Reading an antibody interface with a phosphopantetheine-binding protein

The target, a phosphopantetheine-binding protein from Alphaproteobacteria, or possibly one domain of it: MTELEIELRALIIEVLNLEDLTEDEIGVEDDLFSDDGIALDSIDALELGVAVQKKYGVKLEPKDEKLQKYFQNIRLLAELIEMRR

The starting antibody Fv: VH: QVQLVQSGAEVKKPGASVKVSCKAFGYTFTKYLMHWVRQAPGQGLEWVGWIYSKIDETNYAQKFQGRVTMTRDTSISTAYMELSRLRSDDTAVYYCARASRRGRALVIWGQGTMVTVSS VL: DIQMTQSPSSVSASVGDRVTIACRASESISKRLNWYQQRPGKAPQLLIYAASKLQSGVPSRFSGSGSGTDFTLTINSLQPEDFATYYCQQYLGLTTTFGGGTKLEIK

The predicted pose of the binder on its target:
């Protein structure tokens, strides 16, 4: 698990106000959109993308549907950030 | 008490614009999505778009893209929807509705604003 | 955009009846579906969110089920106040779509 992945996990909890979760309850390959898990929606992904752009100074175009697959889990989001910084 | 209070009925000519206001009470205005939904007489609900003040984003239904603008004034907790180049089939009741954080459900609705477009 | 098809468009029923209303999505929306009730001249009111979860204050005679493309709203033991129009709503993506509505009329 990379330093970026650790940071993103903490950011997801903070930005989306996921008070019921701790960092060790979220695996980096866990499907963030699964109905049985966190159950994020596309607006949550947009909000997270805005927060990531602000924190890391990268442009992710959060409304681009082609990029939304990278928000499926922490590992994919970290890969997207690395490609764009 | 959480509520949304909309501006009064409007009568417009084809080609004009209308701007409907929606004032929020009893909650932190910027923390929630505000949707706009319309209903033509005797017809179903039609989503127009949303504005999310927390992240300064809007999103509009494709049908309204280029004709609708959603804005807000956070100092008075008020959302606005402006629809331009009006035509007779824009005649409808226009609702603002606040989405919940859970399930993105439209829990709090304004009373509706009738907009009539006639020559 | 994801299309939502409701059926039937109208139904007549009596107090005490069990009524089932269907909603079909043009593609899988998982459980990202809400149900609303609209009485004449009133704004819609939320009944069910996330396909099956009952909104606070809604009577337990209302229930929702389904996942993927096929969803149902069931009203057990219909009451006089339940005669209204019902709408489903999908919220999978950045947009949302309502079904065409089902008008529930007294028989």
């Amino acid at each position: 698990m990379t330093e970026l992945e650790i940071e993103l996990r903490a950011l997801i909890i903070e930005v989306l106000n996921l008070e019921d979760l701790t960092e060790d309850e979220i695996g980096v390959e866990d499907d963030l959109f699964s109905d049985d898990g966190i159950a994020l929606d596309s607006i949550d992904a947009l909000e997270l993308g805005v927060a990531v752009q602000k924190k890391y100074g990268v442009k992710l175009e959060p409304k681009d549907e082609k990029l939304q697959k990278y928000f499926q889990n922490i590992r994919l989001l970290a890969e997207l950030i690395e490609m764009r910084r | 008490q959480v509520q949304l209070v909309q501006s009064g009925a409007e009568v417009k000519k084809p080609g004009a614009s209308v701007k409907v206001s929606c004032k929020a009470f009893g909650y932190t205005f910027t923390k929630y999505l505000m949707h706009w939904v319309r209903q033509a007489p005797g017809q179903g609900l039609e989503w127009v778009g949303w504005i999310y003040s927390k992240i300064d984003e809007t999103n509009y239904a494709q049908k309204f893209q280029g004709r609708v603008t959603m804005t807000r004034d956070t100092s008075i907790s008020t959302a606005y929807m402006e629809l331009s180049r009006l035509r007779s089939d824009d005649t409808a009741v226009y609702y603002c509705a606040r989405a919940s954080r859970r399930g993105r459900a439209l829990v709090i609705w304004g009373q509706g604003t009738m907009v009539t477009v006639s020559s | 955009d994801i299309q939502m098809t409701q059926s039937p468009s109208s139904v007549s029923a009596s107090v005490g009846d069990r009524v089932t209303i269907a909603c079909r999505a043009s593609e899988s929306i998982s459980k990202r579906l809400n149900w609303y009730q609209q009485r004449p001249g009133k704004a819609p009111q939320l009944l069910i969110y996330a396909a099956s979860k009952l909104q606070s204050g809604v009577p337990s005679r209302f229930s929702g089920s389904g996942s993927g493309t096929d969803f149902t709203l069931t009203i057990n033991s219909l009451q006089p106040e339940d005669f209204a129009t019902y709408y489903c709503q999908q919220y999978l993506g950045l947009t949302t779509t309502f079904g065409g509505g089902t008008k529930l009329e007294i028989k």

The site combines a hydrophobic patch on a target helix (Ile43, Leu46, Val50) with acidic residues in that helix and the preceding loop (Asp35, Asp41, Asp44, Glu47). The heavy chain gathers around the target's Ile43 and Glu47, while the light chain meets the loop and the start of the helix. Antibody residues are marked heavy or light and numbered sequentially along each chain.

Plausible as they may seem, all structures and binding effects here are computed, not measured. Each design is compared with the parent sequence, the best one so far.

Heavy Gly103, in CDR-H3, has no steady contact with the target. What does G103S do?

Prediction: The modelled interface improves, and G103S enters the parent sequence. The serine makes no steady contact either, though light Arg32 now rests against target Asp41 and light Lys31 stops packing against target Asp35. Serine may restrict the loop's flexibility, but the contacts give no clear explanation.

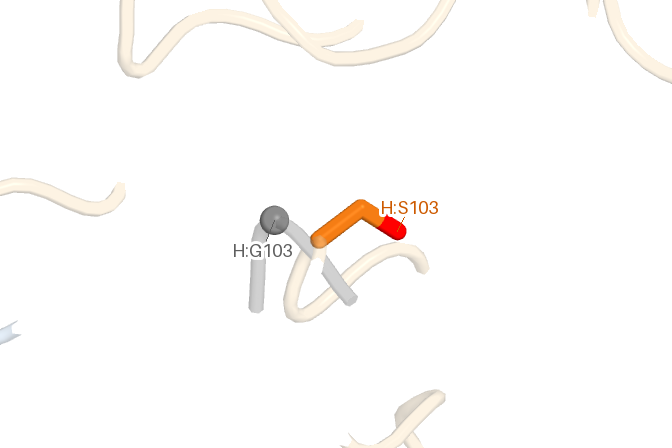
Heavy G103S, with the old side chain gray and the new one orange; target residues, blue in close-ups, are too distant to appear here. The close-ups each come from a single predicted structure, whose polar contacts are dashed; only those that persist from model to model count as bonds in the text.

Light Leu94, in CDR-L3, lies against the target's Ser42, Ile43, Leu46 and Lys63. How does L94Q, similar in size but polar, fare?

Prediction: Predicted affinity is far lower, and no reliable binding arrangement emerges. Glutamine probably brings an amide to a greasy surface that cannot repay it for the water it loses.

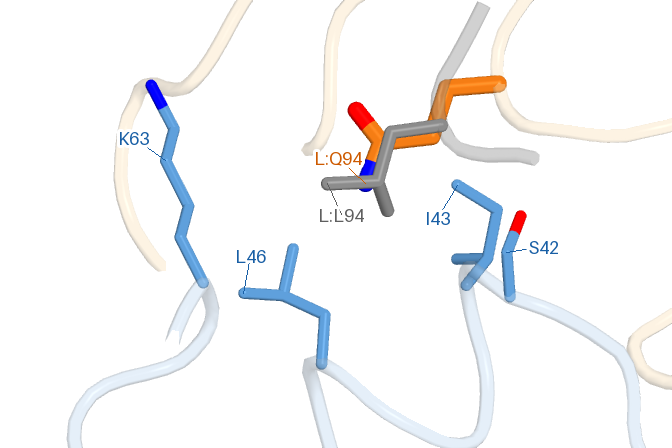
Light L94Q beside target Ser42, Ile43, Leu46 and Lys63.

Heavy Glu57, in CDR-H2, touches target Leu46 and forms a salt bridge with target Lys63. What follows from E57V?

Prediction: The mutation is predicted to be tolerated, with no real gain, so the parent sequence stays. Valine only grazes target Leu46, and the salt bridge is gone, suggesting that this charge pair contributes little.

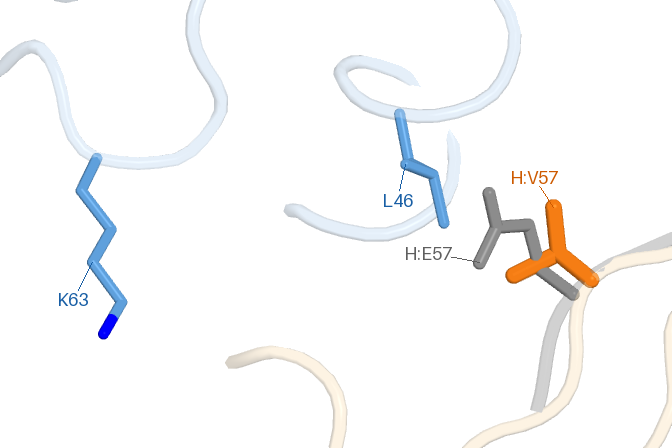
Heavy E57V with target Leu46 and Lys63.

Light Arg32, in CDR-L1, pairs with target Asp35, leans on target Asp41 and hydrogen-bonds to the target backbone at Phe33 and Leu40. What if light R32N comes with heavy E57P, at the glutamate just examined?

Prediction: By the model, this design is much less likely to bind, and it cannot be placed with confidence. Asparagine lacks arginine's reach and charge, and proline may distort CDR-H2. Either could be responsible.

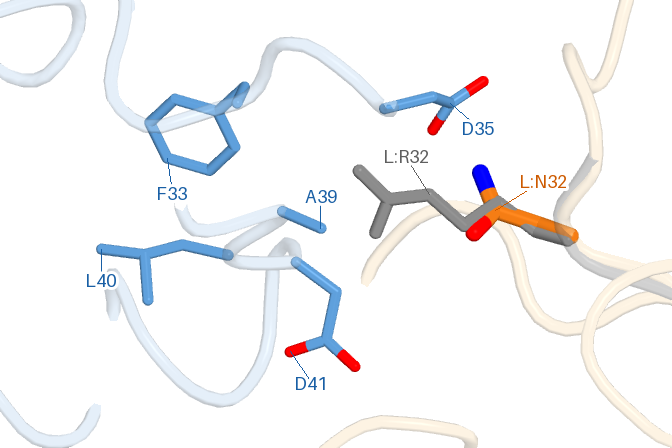
Light R32N, overlaid on the parent structure, near target Phe33, Asp35, Leu40 and Asp41.

Heavy Arg102, in CDR-H3, sits against target Leu18 and makes a salt bridge to target Asp44. How does R102Y compare?

Prediction: It is inferior by the score. Tyrosine just brushes target Asn17, and several contacts elsewhere disappear, including that of heavy Trp50 with target Ile43. Heavy Arg101 picks up a bridge to target Asp44, apparently without making up the loss.

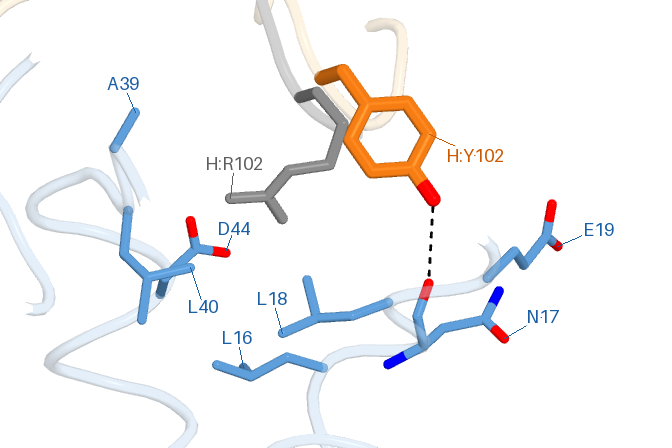
Heavy R102Y among target Leu16, Asn17, Leu18 and Asp44.

Heavy Arg104, in the same loop, bridges to the target's Asp41 and Asp44 and packs against its Asp41 and Ile43. What happens with R104M?

Prediction: The modelled interface deteriorates sharply, leaving no dependable picture of the complex. Methionine is long and flexible but neutral, so the likely cost is the loss of a positive charge shared by two carboxylates.

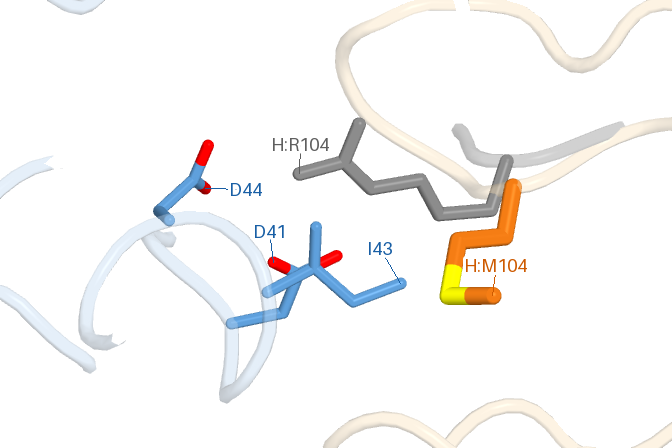
Heavy R104M, overlaid on the parent structure, with target Asp41, Ile43 and Asp44.

Light Ser30 hydrogen-bonds to target Asp35, on the loop that light Arg32 also holds. What do light S30N and R32K do together?

Prediction: Predicted affinity is about the same, and neither mutation is kept. Asparagine rests against target Asp35, while lysine only skims target Ala39 and Asp41. Keeping a positive charge near this acidic loop may matter more than keeping each hydrogen bond.

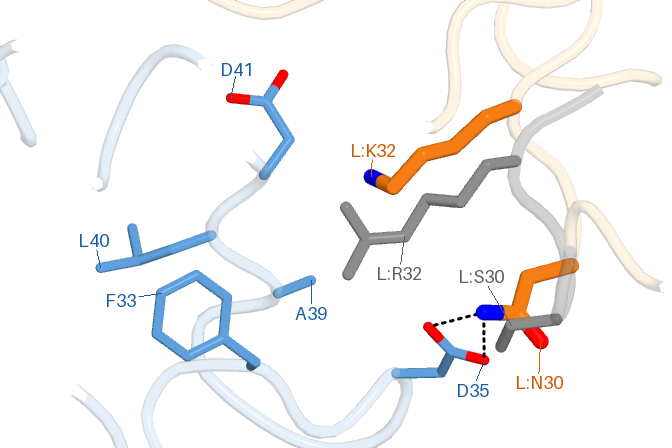
Light S30N and R32K near target Asp35, Ala39 and Asp41.

Heavy Tyr52, in CDR-H2, packs against target Ile43 and Glu47 and hydrogen-bonds to the latter. What of heavy Y52R combined with light L94Q, at the leucine covering the start of the target helix?

Prediction: The pair is predicted to be severely damaging, and the contacts cannot be read reliably. Light L94Q does comparable harm alone, so this says little about the arginine.

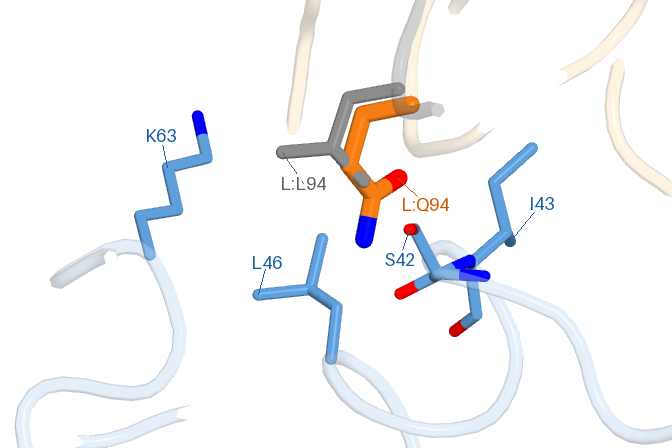
Light L94Q, overlaid on the parent structure, with target Ser42, Ile43, Leu46 and Lys63.

Light Gly93 lightly touches target Ser42 and Ile43, both of which light Leu94 packs against. Where do light G93P and L94S lead?

Prediction: This design is far inferior by the score, with no convincing placement on the target. Serine presumably gives up hydrophobic packing, and proline may force a different turn in CDR-L3, but their effects cannot be separated.

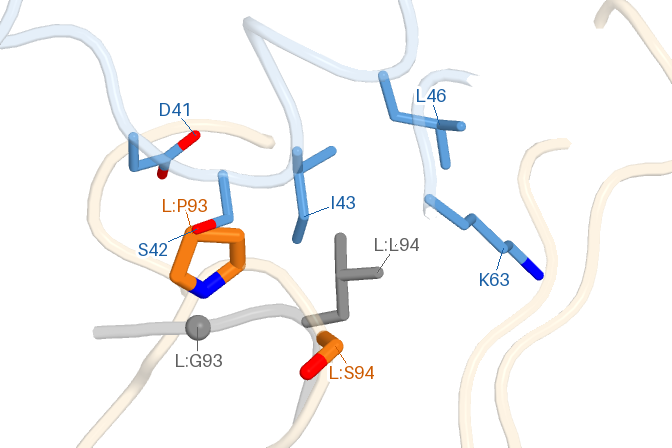
Light G93P and L94S, overlaid on the parent structure, near target Ser42, Ile43 and Leu46.

Return to light Ser30 and its hydrogen bond with target Asp35. What should we expect from S30D?

Prediction: The antibody is less likely to bind, by the model. The new carboxylate lies close to that of target Asp35, so repulsion probably replaces the hydrogen bond. That fits the earlier tolerance of neutral asparagine here, albeit in a double mutant.

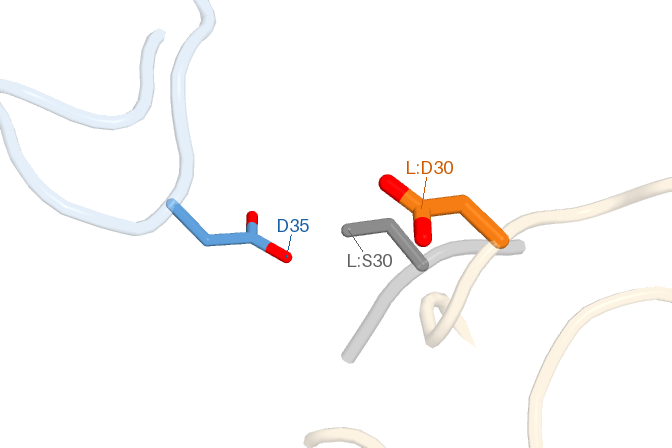
Light S30D beside target Asp35.

Now take light Arg32 alone, with its bridge to target Asp35 and its bonds to the loop's backbone. How does R32Y fare?

Prediction: Predicted affinity is much lower, and the binding geometry becomes uncertain. Unlike lysine, tyrosine removes the positive charge, and its rigid ring may also fit this loop poorly.

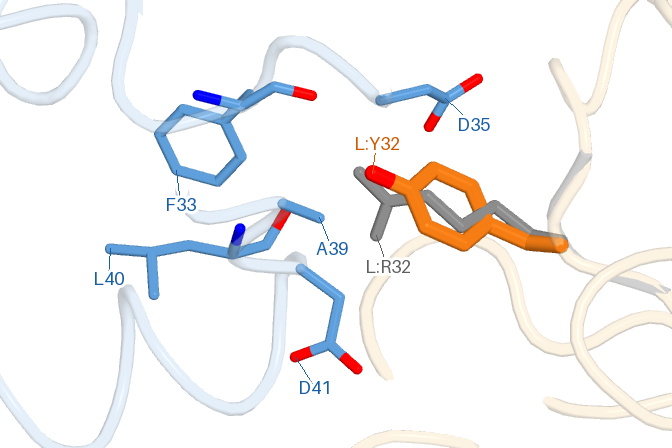
Light R32Y, overlaid on the parent structure, with target Phe33, Asp35, Leu40 and Asp41.

Heavy Ile55 covers target Leu46, Glu47 and Val50, next to heavy Tyr52 on target Ile43 and Glu47. What comes of heavy Y52H with I55V?

Prediction: The modelled interface deteriorates. Histidine retains only packing with target Glu47, and valine only with target Val50. Heavy Lys54 also loses its hold on target Glu47 and the Val15 backbone. The smaller side chains seem to cover the helix less well, though neither can be blamed alone.

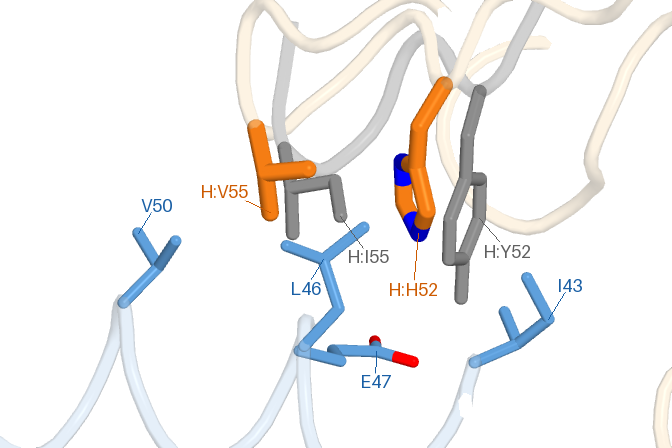
Heavy Y52H and I55V with target Ile43, Leu46, Glu47 and Val50.

Consider again heavy Arg102, against target Leu18 and Asp44. What does R102W bring?

Prediction: Tryptophan is predicted to be highly damaging, and no trustworthy complex results. Both aromatic replacements remove the charge facing target Asp44, and the bulkier one may be harder still to accommodate.

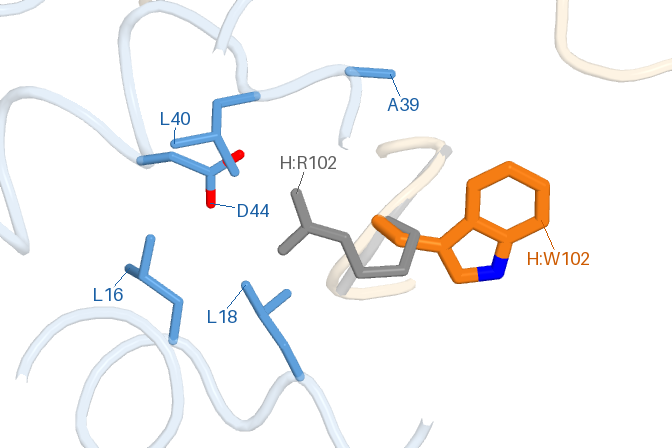
Heavy R102W, overlaid on the parent structure, near target Leu16, Leu18 and Asp44.

Its neighbour, heavy Arg101, forms a salt bridge with target Glu47 and a hydrogen bond to the backbone of target Leu16. What about R101Y?

Prediction: The modelled interface holds roughly level, and the parent sequence is retained. Tyrosine hydrogen-bonds to the target's Glu47 and Val15 backbone and lies along its Leu16 and Asn17. These contacts plausibly offset the lost charge pair.

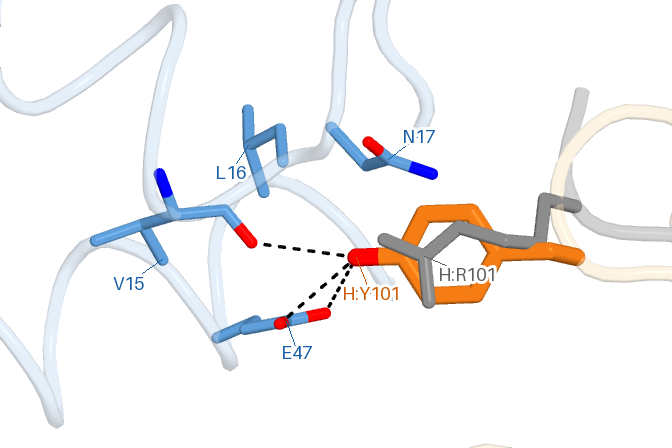
Heavy R101Y among target Val15, Leu16, Asn17 and Glu47.

Heavy Trp50, in CDR-H2, presses on target Ile43, while light Arg32 holds the acidic loop. How do heavy W50V and light R32H perform together?

Prediction: By the model, the pair is far less likely to bind, with no well-defined position on the target. Valine may leave a gap beside target Ile43, and histidine is shorter than arginine and mostly neutral. The share of each is unknown.

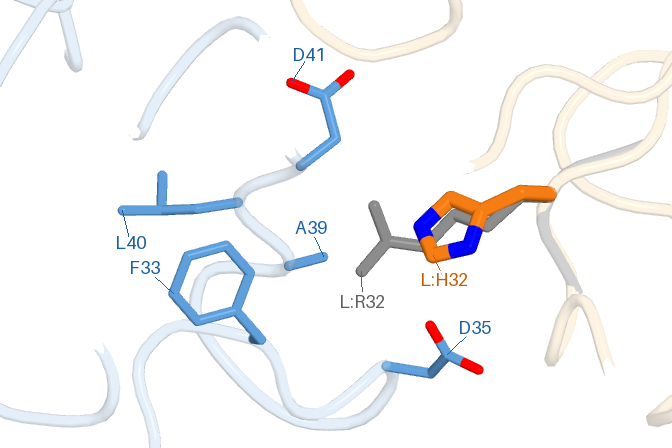
Light R32H, overlaid on the parent structure, with target Phe33, Asp35, Leu40 and Asp41.

Light Tyr91, in CDR-L3, makes only glancing contact with target Asp41. What is the effect of Y91T?

Prediction: The mutation is predicted to be advantageous and joins heavy G103S in the parent sequence. Threonine has no steady target contact, and light Arg32 loses its bond to the backbone of target Phe33. The contacts do not explain the gain.

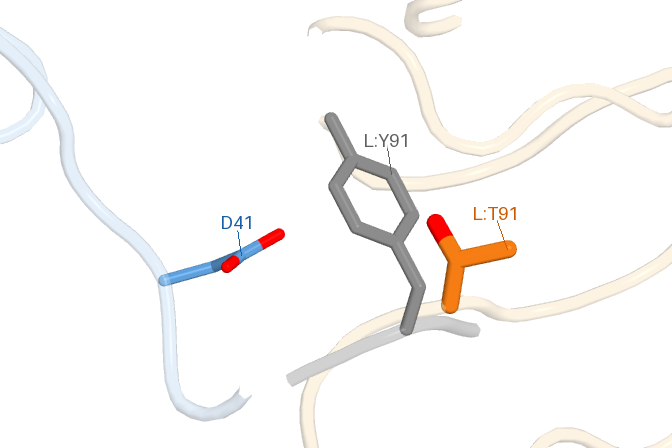
Light Y91T near target Asp41.

Heavy Leu33, in CDR-H1, packs against target Ile43, and heavy Thr58, in CDR-H2, scarcely reaches target Lys63. What do heavy L33I and T58I give?

Prediction: Predicted affinity is higher, and both are carried forward. Heavy Ile33 still meets target Ile43, while heavy Ile58 has no lasting target contact. Heavy Arg101 shifts its backbone hydrogen bond from target Leu16 to Val15, and heavy Arg102 gains one to target Leu16. The loops may settle differently, but neither mutation can claim the credit alone.

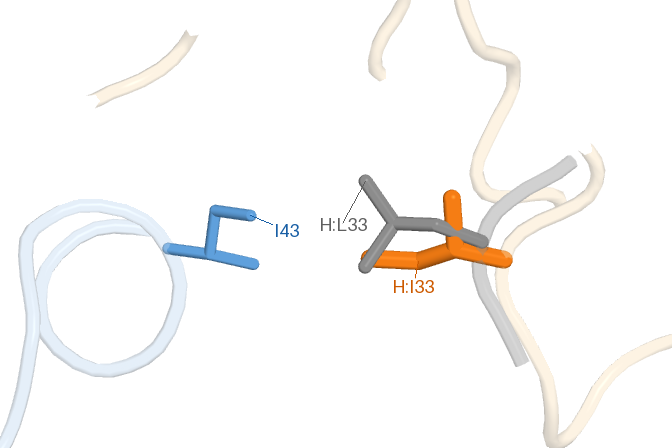
Heavy L33I beside target Ile43.

Heavy Tyr52 still lies across target Ile43 and Glu47, hydrogen-bonded to the glutamate. What does Y52R do by itself?

Prediction: It is greatly inferior by the score and yields no credible binding arrangement. Although arginine could pair with the glutamate, this position appears to need tyrosine's combination of a broad ring and a well-placed hydroxyl.

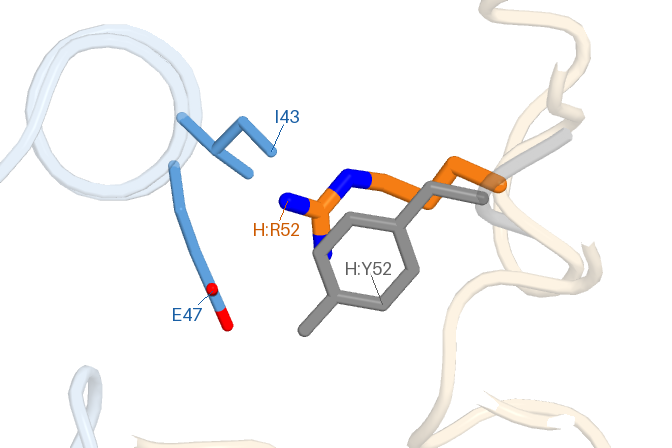
Heavy Y52R, overlaid on the parent structure, with target Ile43 and Glu47.

The best design overall carries heavy L33I, T58I and G103S with light Y91T: VH: QVQLVQSGAEVKKPGASVKVSCKAFGYTFTKYIMHWVRQAPGQGLEWVGWIYSKIDEINYAQKFQGRVTMTRDTSISTAYMELSRLRSDDTAVYYCARASRRSRALVIWGQGTMVTVSS VL: DIQMTQSPSSVSASVGDRVTIACRASESISKRLNWYQQRPGKAPQLLIYAASKLQSGVPSRFSGSGSGTDFTLTINSLQPEDFATYYCQQTLGLTTTFGGGTKLEIK

By the model, it is far more likely to bind than the starting antibody, though confidence in its predicted interface is moderate.

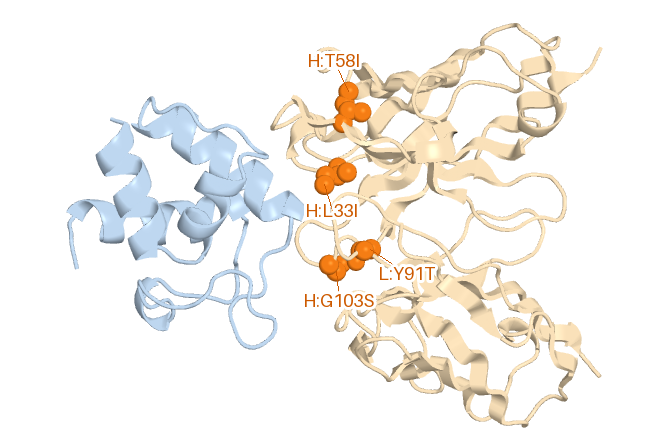
The whole final complex, with the target pale blue, the antibody pale orange and side chains that differ from the start as orange spheres.

What, then, does this target want from a binder? The predictions favor hydrophobic cover over the target's Ile43, Leu46 and Val50, supplied by light Leu94 and heavy Ile33, Trp50, Tyr52 and Ile55. Single mutations make the clearest case for a nonpolar side chain at light 94 and for tyrosine at heavy 52.

Around that patch, they favor positive charge: heavy Arg104 at target Asp41 and Asp44, heavy Arg102 at target Asp44, and arginine, or perhaps lysine, at light 32 by the acidic loop. Not every salt bridge appears necessary, since heavy 57 accepts valine and heavy 101 accepts tyrosine. Positions without steady contact matter too, with serine favored at heavy 103 and threonine at light 91.

The predictions argue against an acid at light 30, a polar residue at light 94, arginine at heavy 52, and shrinking heavy 52 and 55 together. They likewise disfavor trading the positive charge for an aromatic ring at heavy 102 or light 32, or for methionine at heavy 104.